Tuning a helical minibinder against an archaeal winged helix protein

The starting design was a 63-residue minibinder that laid two helices against a largely helical face of its target, an archaeal ArnR1-like winged helix-turn-helix domain-containing protein.

Target sequence: MNIRLEENGELPATKPGVSRRRRSWHDILLRILKTAQKGERKTRMMKAVGMSYSQLMRYLSALKEADFISEKSGVWKTTKKGFHVIEACEICQRLVEEVS

Starting binder: MNKELLEMLIDMLDYIIEPIAIVKKMMKKSGKKKSKELKKDLKKLEIMEKILKEVIEKLKKNQ

The two are predicted to dock like this:
Amino acid sequence: MNIRLEENGELPATKPGVSRRRRSWHDILLRILKTAQKGERKTRMMKAVGMSYSQLMRYLSALKEADFISEKSGVWKTTKKGFHVIEACEICQRLVEEVS
Amino acid sequence: MNKELLEMLIDMLDYIIEPIAIVKKMMKKSGKKKSKELKKDLKKLEIMEKILKEVIEKLKKNQ
Repeated sequence: MNIRLEENGELPATKPGVSRRRRSWHDILLRILKTAQKGERKTRMMKAVGMSYSQLMRYLSALKEADFISEKSGVWKTTKKGFHVIEACEICQRLVEEVS
Repeated sequence: MNKELLEMLIDMLDYIIEPIAIVKKMMKKSGKKKSKELKKDLKKLEIMEKILKEVIEKLKKNQ
């Protein structure tokens, strides 16, 4: 049995299932909230998160309705509730890595 | 739009339930010092759970 060192083994990028899809959603949400912790304008968040204006505005609208982010004079800032979301998500990510 | 937000919040709540159970199990198996550290994590997870439930209930009333 010979092993060739041409390429790394394949990493399945797609796992059918609920947890993969929810992680992607949570990653985007977490990135937005972290970027806005000290207050940030939309154009800077677009660059920081890597999404289009229309995509970002959809997330910001939902997050504002949930009171995880607020807006004053064009500056979007993560609320106290949003900060709690950040903290909890980071604990969850840490725990998943420990158990796997 | 409110339906999509509600689904997102329920999904987040489902995501956090298992980590809460894991932390509780780890606290039972851990020594006193580790258990105190895990209790801080558990408190933060439970705060998020409370927040999610409150927002979900508010959105359901406004529907």

The binder's first helix ran past target R22, W25, H26 and L29 and on toward C92 and L95. Its second followed the target from R94 back to K81, then reached F68, A66 and E65. Most contacts were nonpolar, with salt bridges to target R22, E87 and R94.

Every structure and binding effect here, however believable, was computed and not measured. Each step made substitutions in the parent, meaning the best binder up to that point.

1. We began with L45Q+M48L on the second helix, where L45 lay against target A88 and I91, and M48 against target V85 and A88. Predicted binding was far weaker, and no reliable pose emerged. A polar glutamine on this greasy patch was a plausible culprit, though the loss of methionine's flexibility could also have mattered.

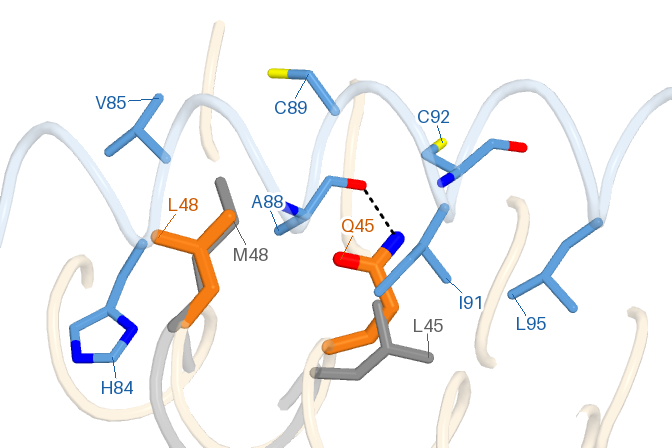
L45Q+M48L near target V85, A88 and I91, with old side chains in gray, new ones in orange and target residues in blue. In every panel, a dashed line is a polar contact in that particular model; the text follows the consensus of the predictions, so the two can differ.

2. Next came L45F alone, again replacing the leucine on target A88 and I91. It was computed to be unfavorable. The phenylalanine kept both partners and added target C92 and L95, so touching more residues did not mean fitting better. The rigid ring may have been too bulky for the space.

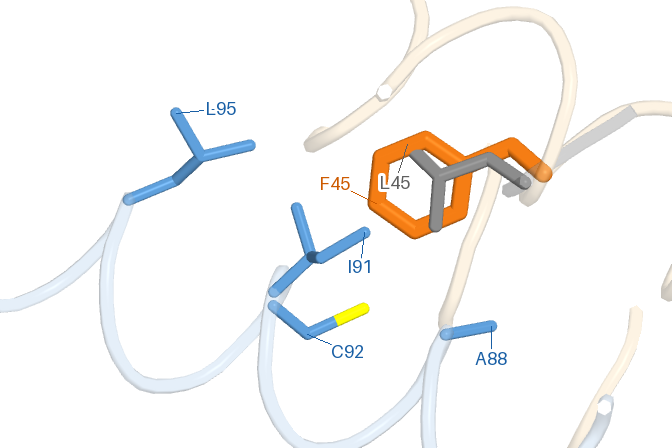
L45F with target A88, I91, C92 and L95.

3. On the first helix, I16K replaced an isoleucine that only grazed target A88 and C92. This was predicted to diminish binding. The lysine pressed against both and hydrogen-bonded to the A88 backbone, but one bond probably could not repay the cost of taking a charge out of water.

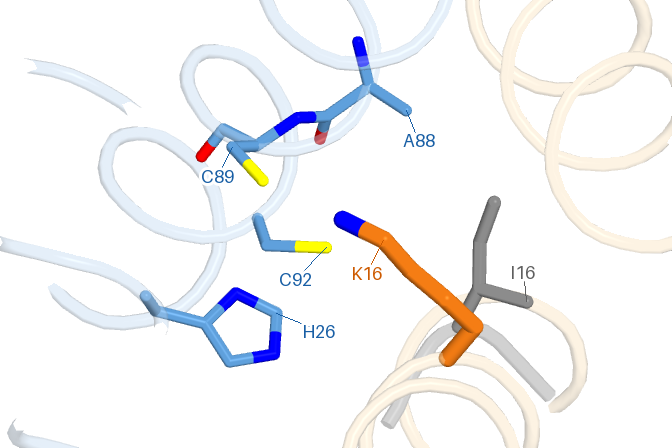
I16K with target A88, C89 and C92.

4. E4D shortened a glutamate that had no lasting contact with the target. Predicted binding was essentially unchanged. The aspartate formed a salt bridge with target R58, and binder M12 picked up target V85. An exposed ion pair competes with water, which may be why it bought nothing.

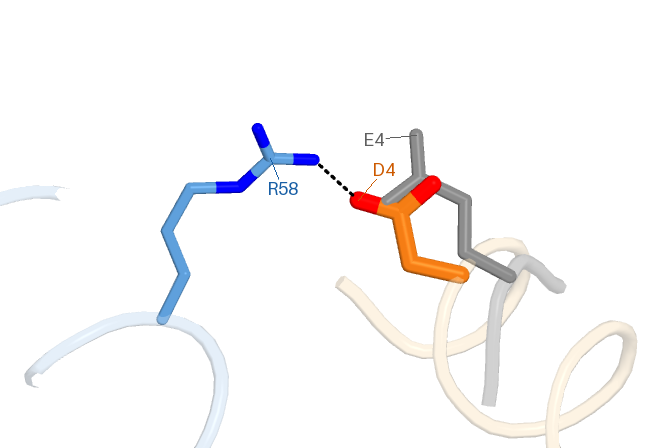
E4D with target R58.

5. In D11E+M12I, the old aspartate had paired with target R22, while the methionine rested on target H26 and L29. The result was inferior by the score. E11 leaned on target W25 and made no salt bridge, I12 kept only L29, and binder L5 lost target E65. Isoleucine's shorter reach might have contributed, but this step could not separate the two substitutions.

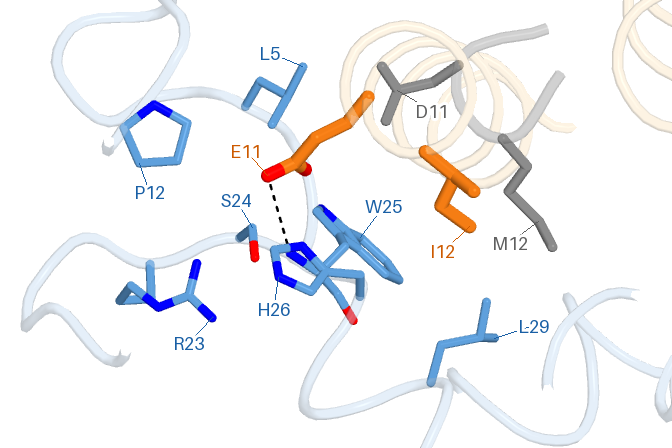
D11E+M12I with target W25, H26 and L29.

6. L45V+L52W changed the leucine on target A88 and I91, along with another that just brushed target F68. The pair was predicted to diminish binding sharply. V45 touched target A88, I91 and C92, and W52 met F68 and V85, but the pose shifted. Binder I20 took up target C92 as Y15 left it, and binder L9 lost target F68. Shrinking one side chain while enlarging another may have tipped the helices out of their seat.

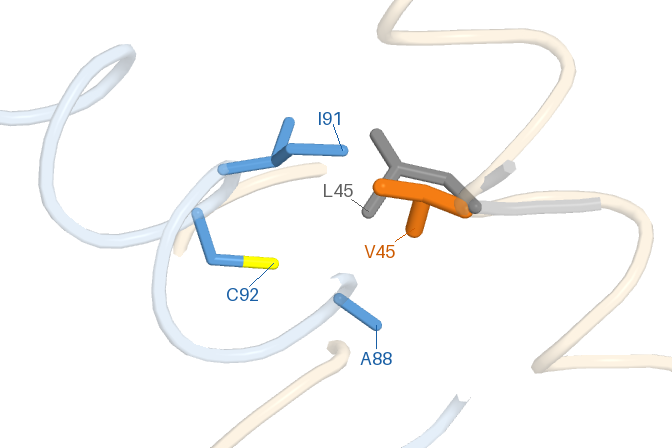
L45V with target A88, I91 and C92.

7. E4R reversed the charge of a residue with no stable partner on the target. The score hardly moved. The arginine skimmed target W25 and Y59, and binder D11 gained contact with W25. Since either charge was tolerated, position 4 seemed peripheral.

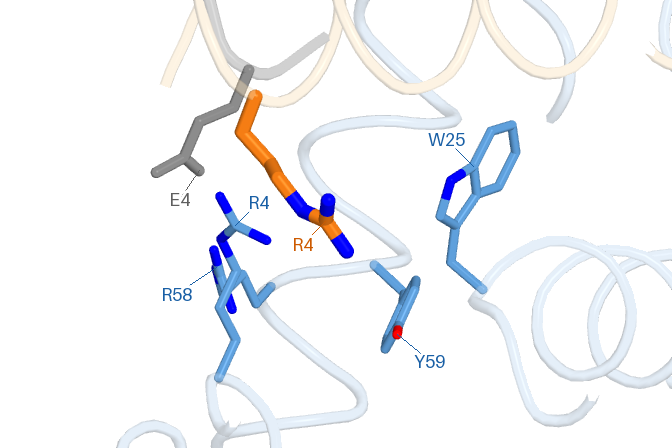
E4R with target W25, R58 and Y59.

8. I16W+I22Y put aromatic rings in place of two lightly engaged isoleucines, the first near target A88 and C92, the second near target V99. Predicted binding was weaker. W16 contacted target A88, C89 and C92 and hydrogen-bonded to the A88 backbone. Y22 settled on target L95 and V99, and binder L52 on target F68. These gains did not explain the outcome, although crowding by either ring was possible.

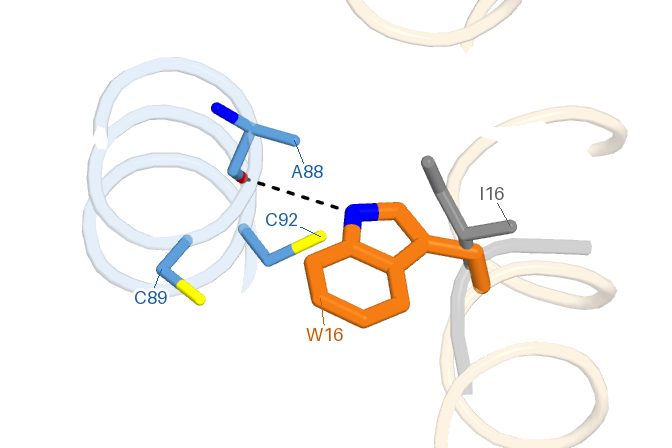
I16W with target A88, C89 and C92.

9. L5W+D11W replaced the leucine on target A62 and E65 and the aspartate paired with target R22. Together they were computed to be about neutral. W5 spread across target W25, L29, A62, L63, A66 and F68, with a hydrogen bond to the A62 backbone. W11 and binder M8 lay against target R22, while binder L9 lost target F68. The pocket could evidently hold a ring, but gains and losses may have canceled.

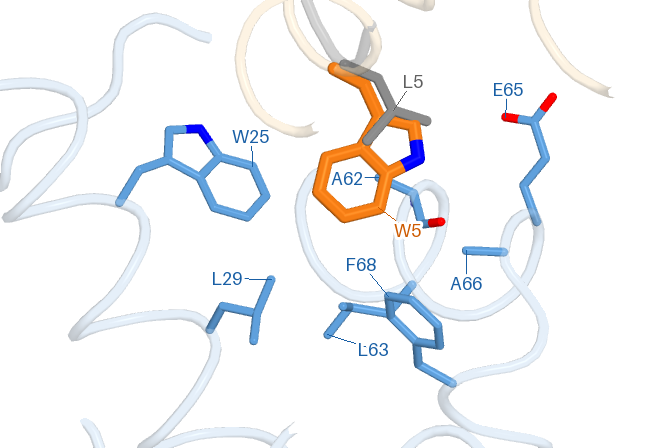
L5W with target W25, L29, A62, L63, A66 and F68, the old binder laid onto the new pose.

10. D11E+D14N altered both aspartates that formed salt bridges with target R22. Predicted binding stayed about level. E11 merely grazed target H26, and N14 held no regular contact, so both bridges appeared dispensable. That cast suspicion on M12I for the decline in step 5.

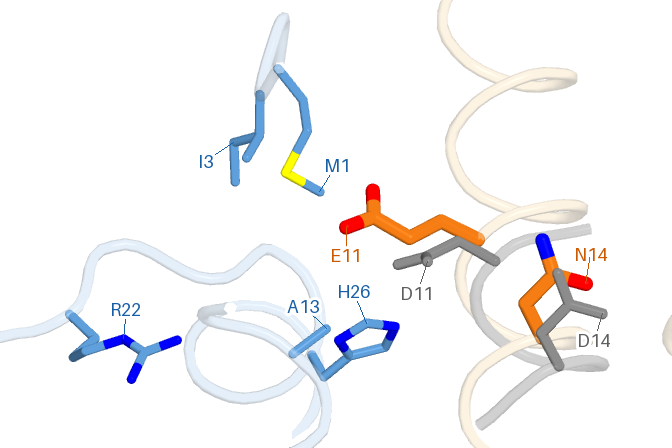
D11E+D14N with target R22 and H26.

11. M1P+M8R changed the first residue, which had no persistent target contact, and the methionine lying on target W25 and L29. The pair was computed to be favorable and became the new parent. P1 stayed free. R8 left L29 but kept W25, and its own backbone hydrogen-bonded to target H26. Binder L5 also gained W25. Arginine can lie along a tryptophan ring in a cation–π interaction, a likely explanation, though neither substitution was tested alone.

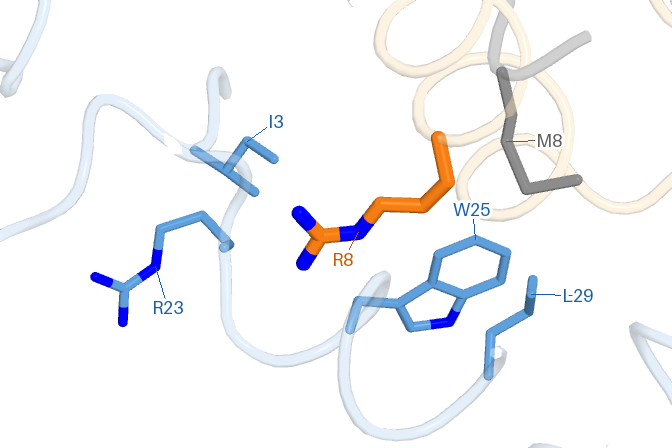
M8R with target W25 and L29.

12. In this parent, I16V+D41P replaced an isoleucine just touching target C92 and an aspartate that lay on target I91 and paired with R94. The variant was inferior by the score. V16 still brushed C92, while P41 kept I91 without the salt bridge. Binder M48 gained target C89, and binder L9 lost target F68. The missing bridge or proline's disruption of the helix could have been responsible, and the smaller valine could not be excluded.

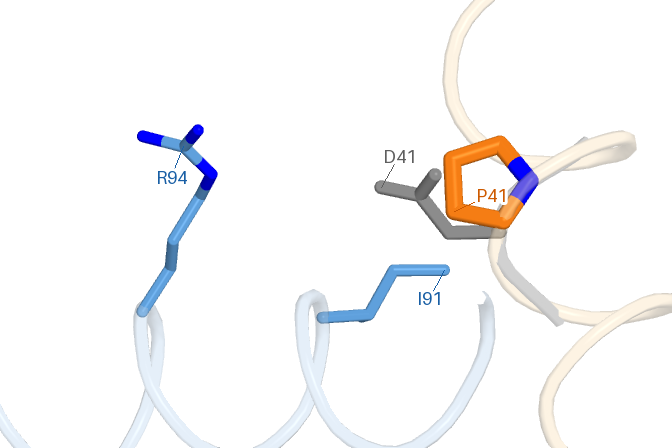
D41P with target I91 and R94.

13. E7N removed the charge from a first-helix residue with no settled target contact. It was predicted to leave binding much as it was. The asparagine found no partner either. Binder Y15 gained target H26 as binder L5 lost target W25, perhaps an even trade.

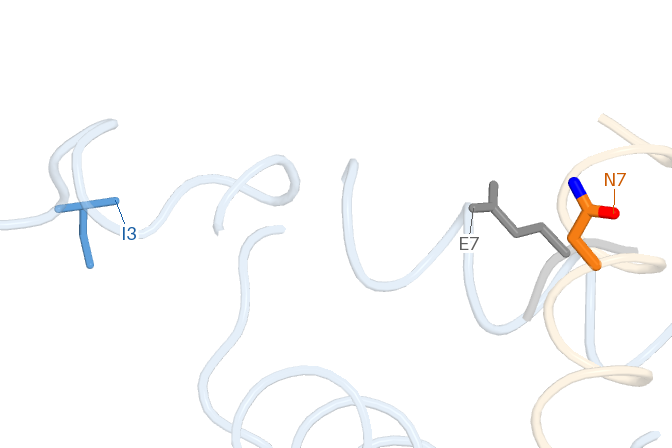
E7N with target I3.

14. D14Q replaced an aspartate that, in the current parent, no longer held on to target R22. The computed effect was negligible. The glutamine was equally unattached, consistent with step 10 in suggesting that this position needed no charge.

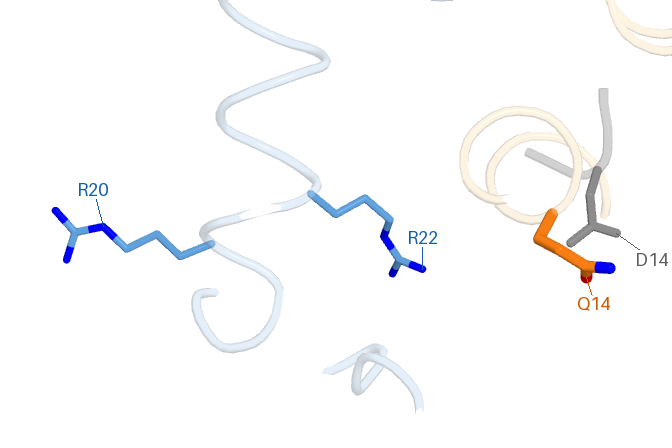
D14Q with target R20 and R22.

15. L9Y exchanged the leucine resting on target F68 for a tyrosine. Predicted binding was stronger, and this design became the parent. Y9 nestled among target W25, A66 and F68 and hydrogen-bonded to the A62 backbone. Binder Y15 gained target H26, binder V55 reached F68, and binder K58 bonded to the target E65 backbone, although binder M12 lost target L29. The ring probably filled the pocket that W5 had entered in step 9, with its hydroxyl suited to the backbone there.

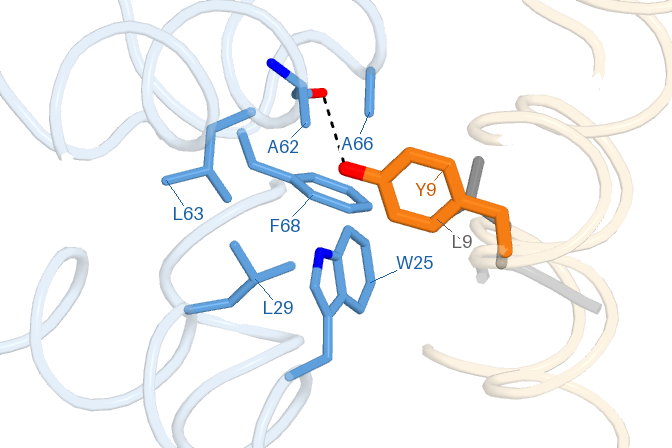
L9Y with target W25, A62, A66 and F68.

16. K39E reversed a charge on the second helix, at a site with no sustained target contact. By the score, it was on a par with the parent. The glutamate also made no contact, presumably facing water, while binder Y15 picked up target R23.

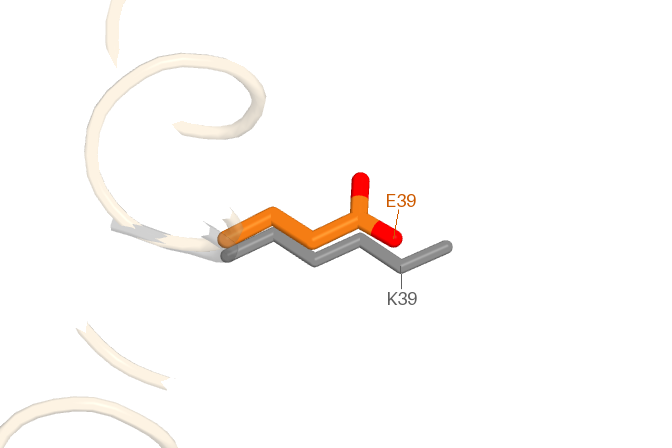
K39E, with no target residue close enough to be drawn.

17. M12I+I22L replaced the methionine now lying on target W25 and H26 and an isoleucine that was not engaging the target. The combination was computed to be unfavorable. I12 kept W25 but lost H26, and L22 only skimmed target L95 and V99. As in step 5, the shorter, branched isoleucine seemed unable to reach H26, though M12I again had a companion.

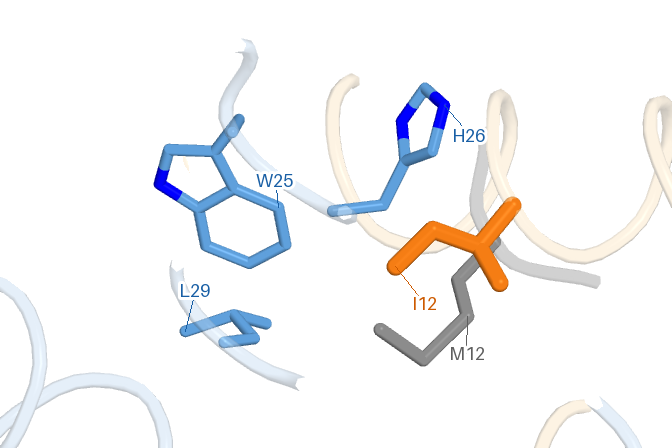
M12I with target W25, H26 and L29.

The best design overall came from step 15 and carried M1P+M8R+L9Y. It was far superior to the starting design by the score, and its interface was predicted with confidence.

Final binder: PNKELLERYIDMLDYIIEPIAIVKKMMKKSGKKKSKELKKDLKKLEIMEKILKEVIEKLKKNQ

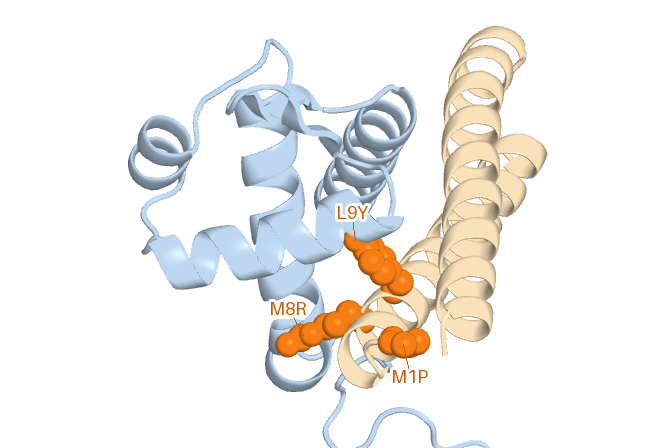
The final complex, with the target in pale blue, the binder in pale orange and side chains that differ from the start as orange spheres.

So what did this target want? On the binder's first helix, the predictions favored a tyrosine at position 9, between target W25 and F68 and bonded to the A62 backbone. That was the only gain traced to a single substitution. Around it, they favored R8 on target W25 and a long, flexible M12 reaching target H26, though the evidence for both came from paired changes. Binder L5 also met W25, while Y15, P19 and V23 carried the contact on to target C92 and L95.

On the second helix, they favored keeping a medium-sized nonpolar surface, with L45 and M48 over target V85, A88 and I91, continued by binder I47, I51 and V55. Binder D41 and K44 supplied salt bridges to target R94 and E87, although neither was tested alone.

The predictions argued against phenylalanine at binder position 45 and lysine at 16, and every variant that changed 12, 16 or 45 fared worse. Proline at 41 and tryptophan at 52 were also suspect. Positions 4, 7, 14 and 39 were tolerant, as was 11 when M12 stayed in place. Extra contacts often brought no predicted gain, and what appeared to count was a side chain whose shape and polarity matched its site.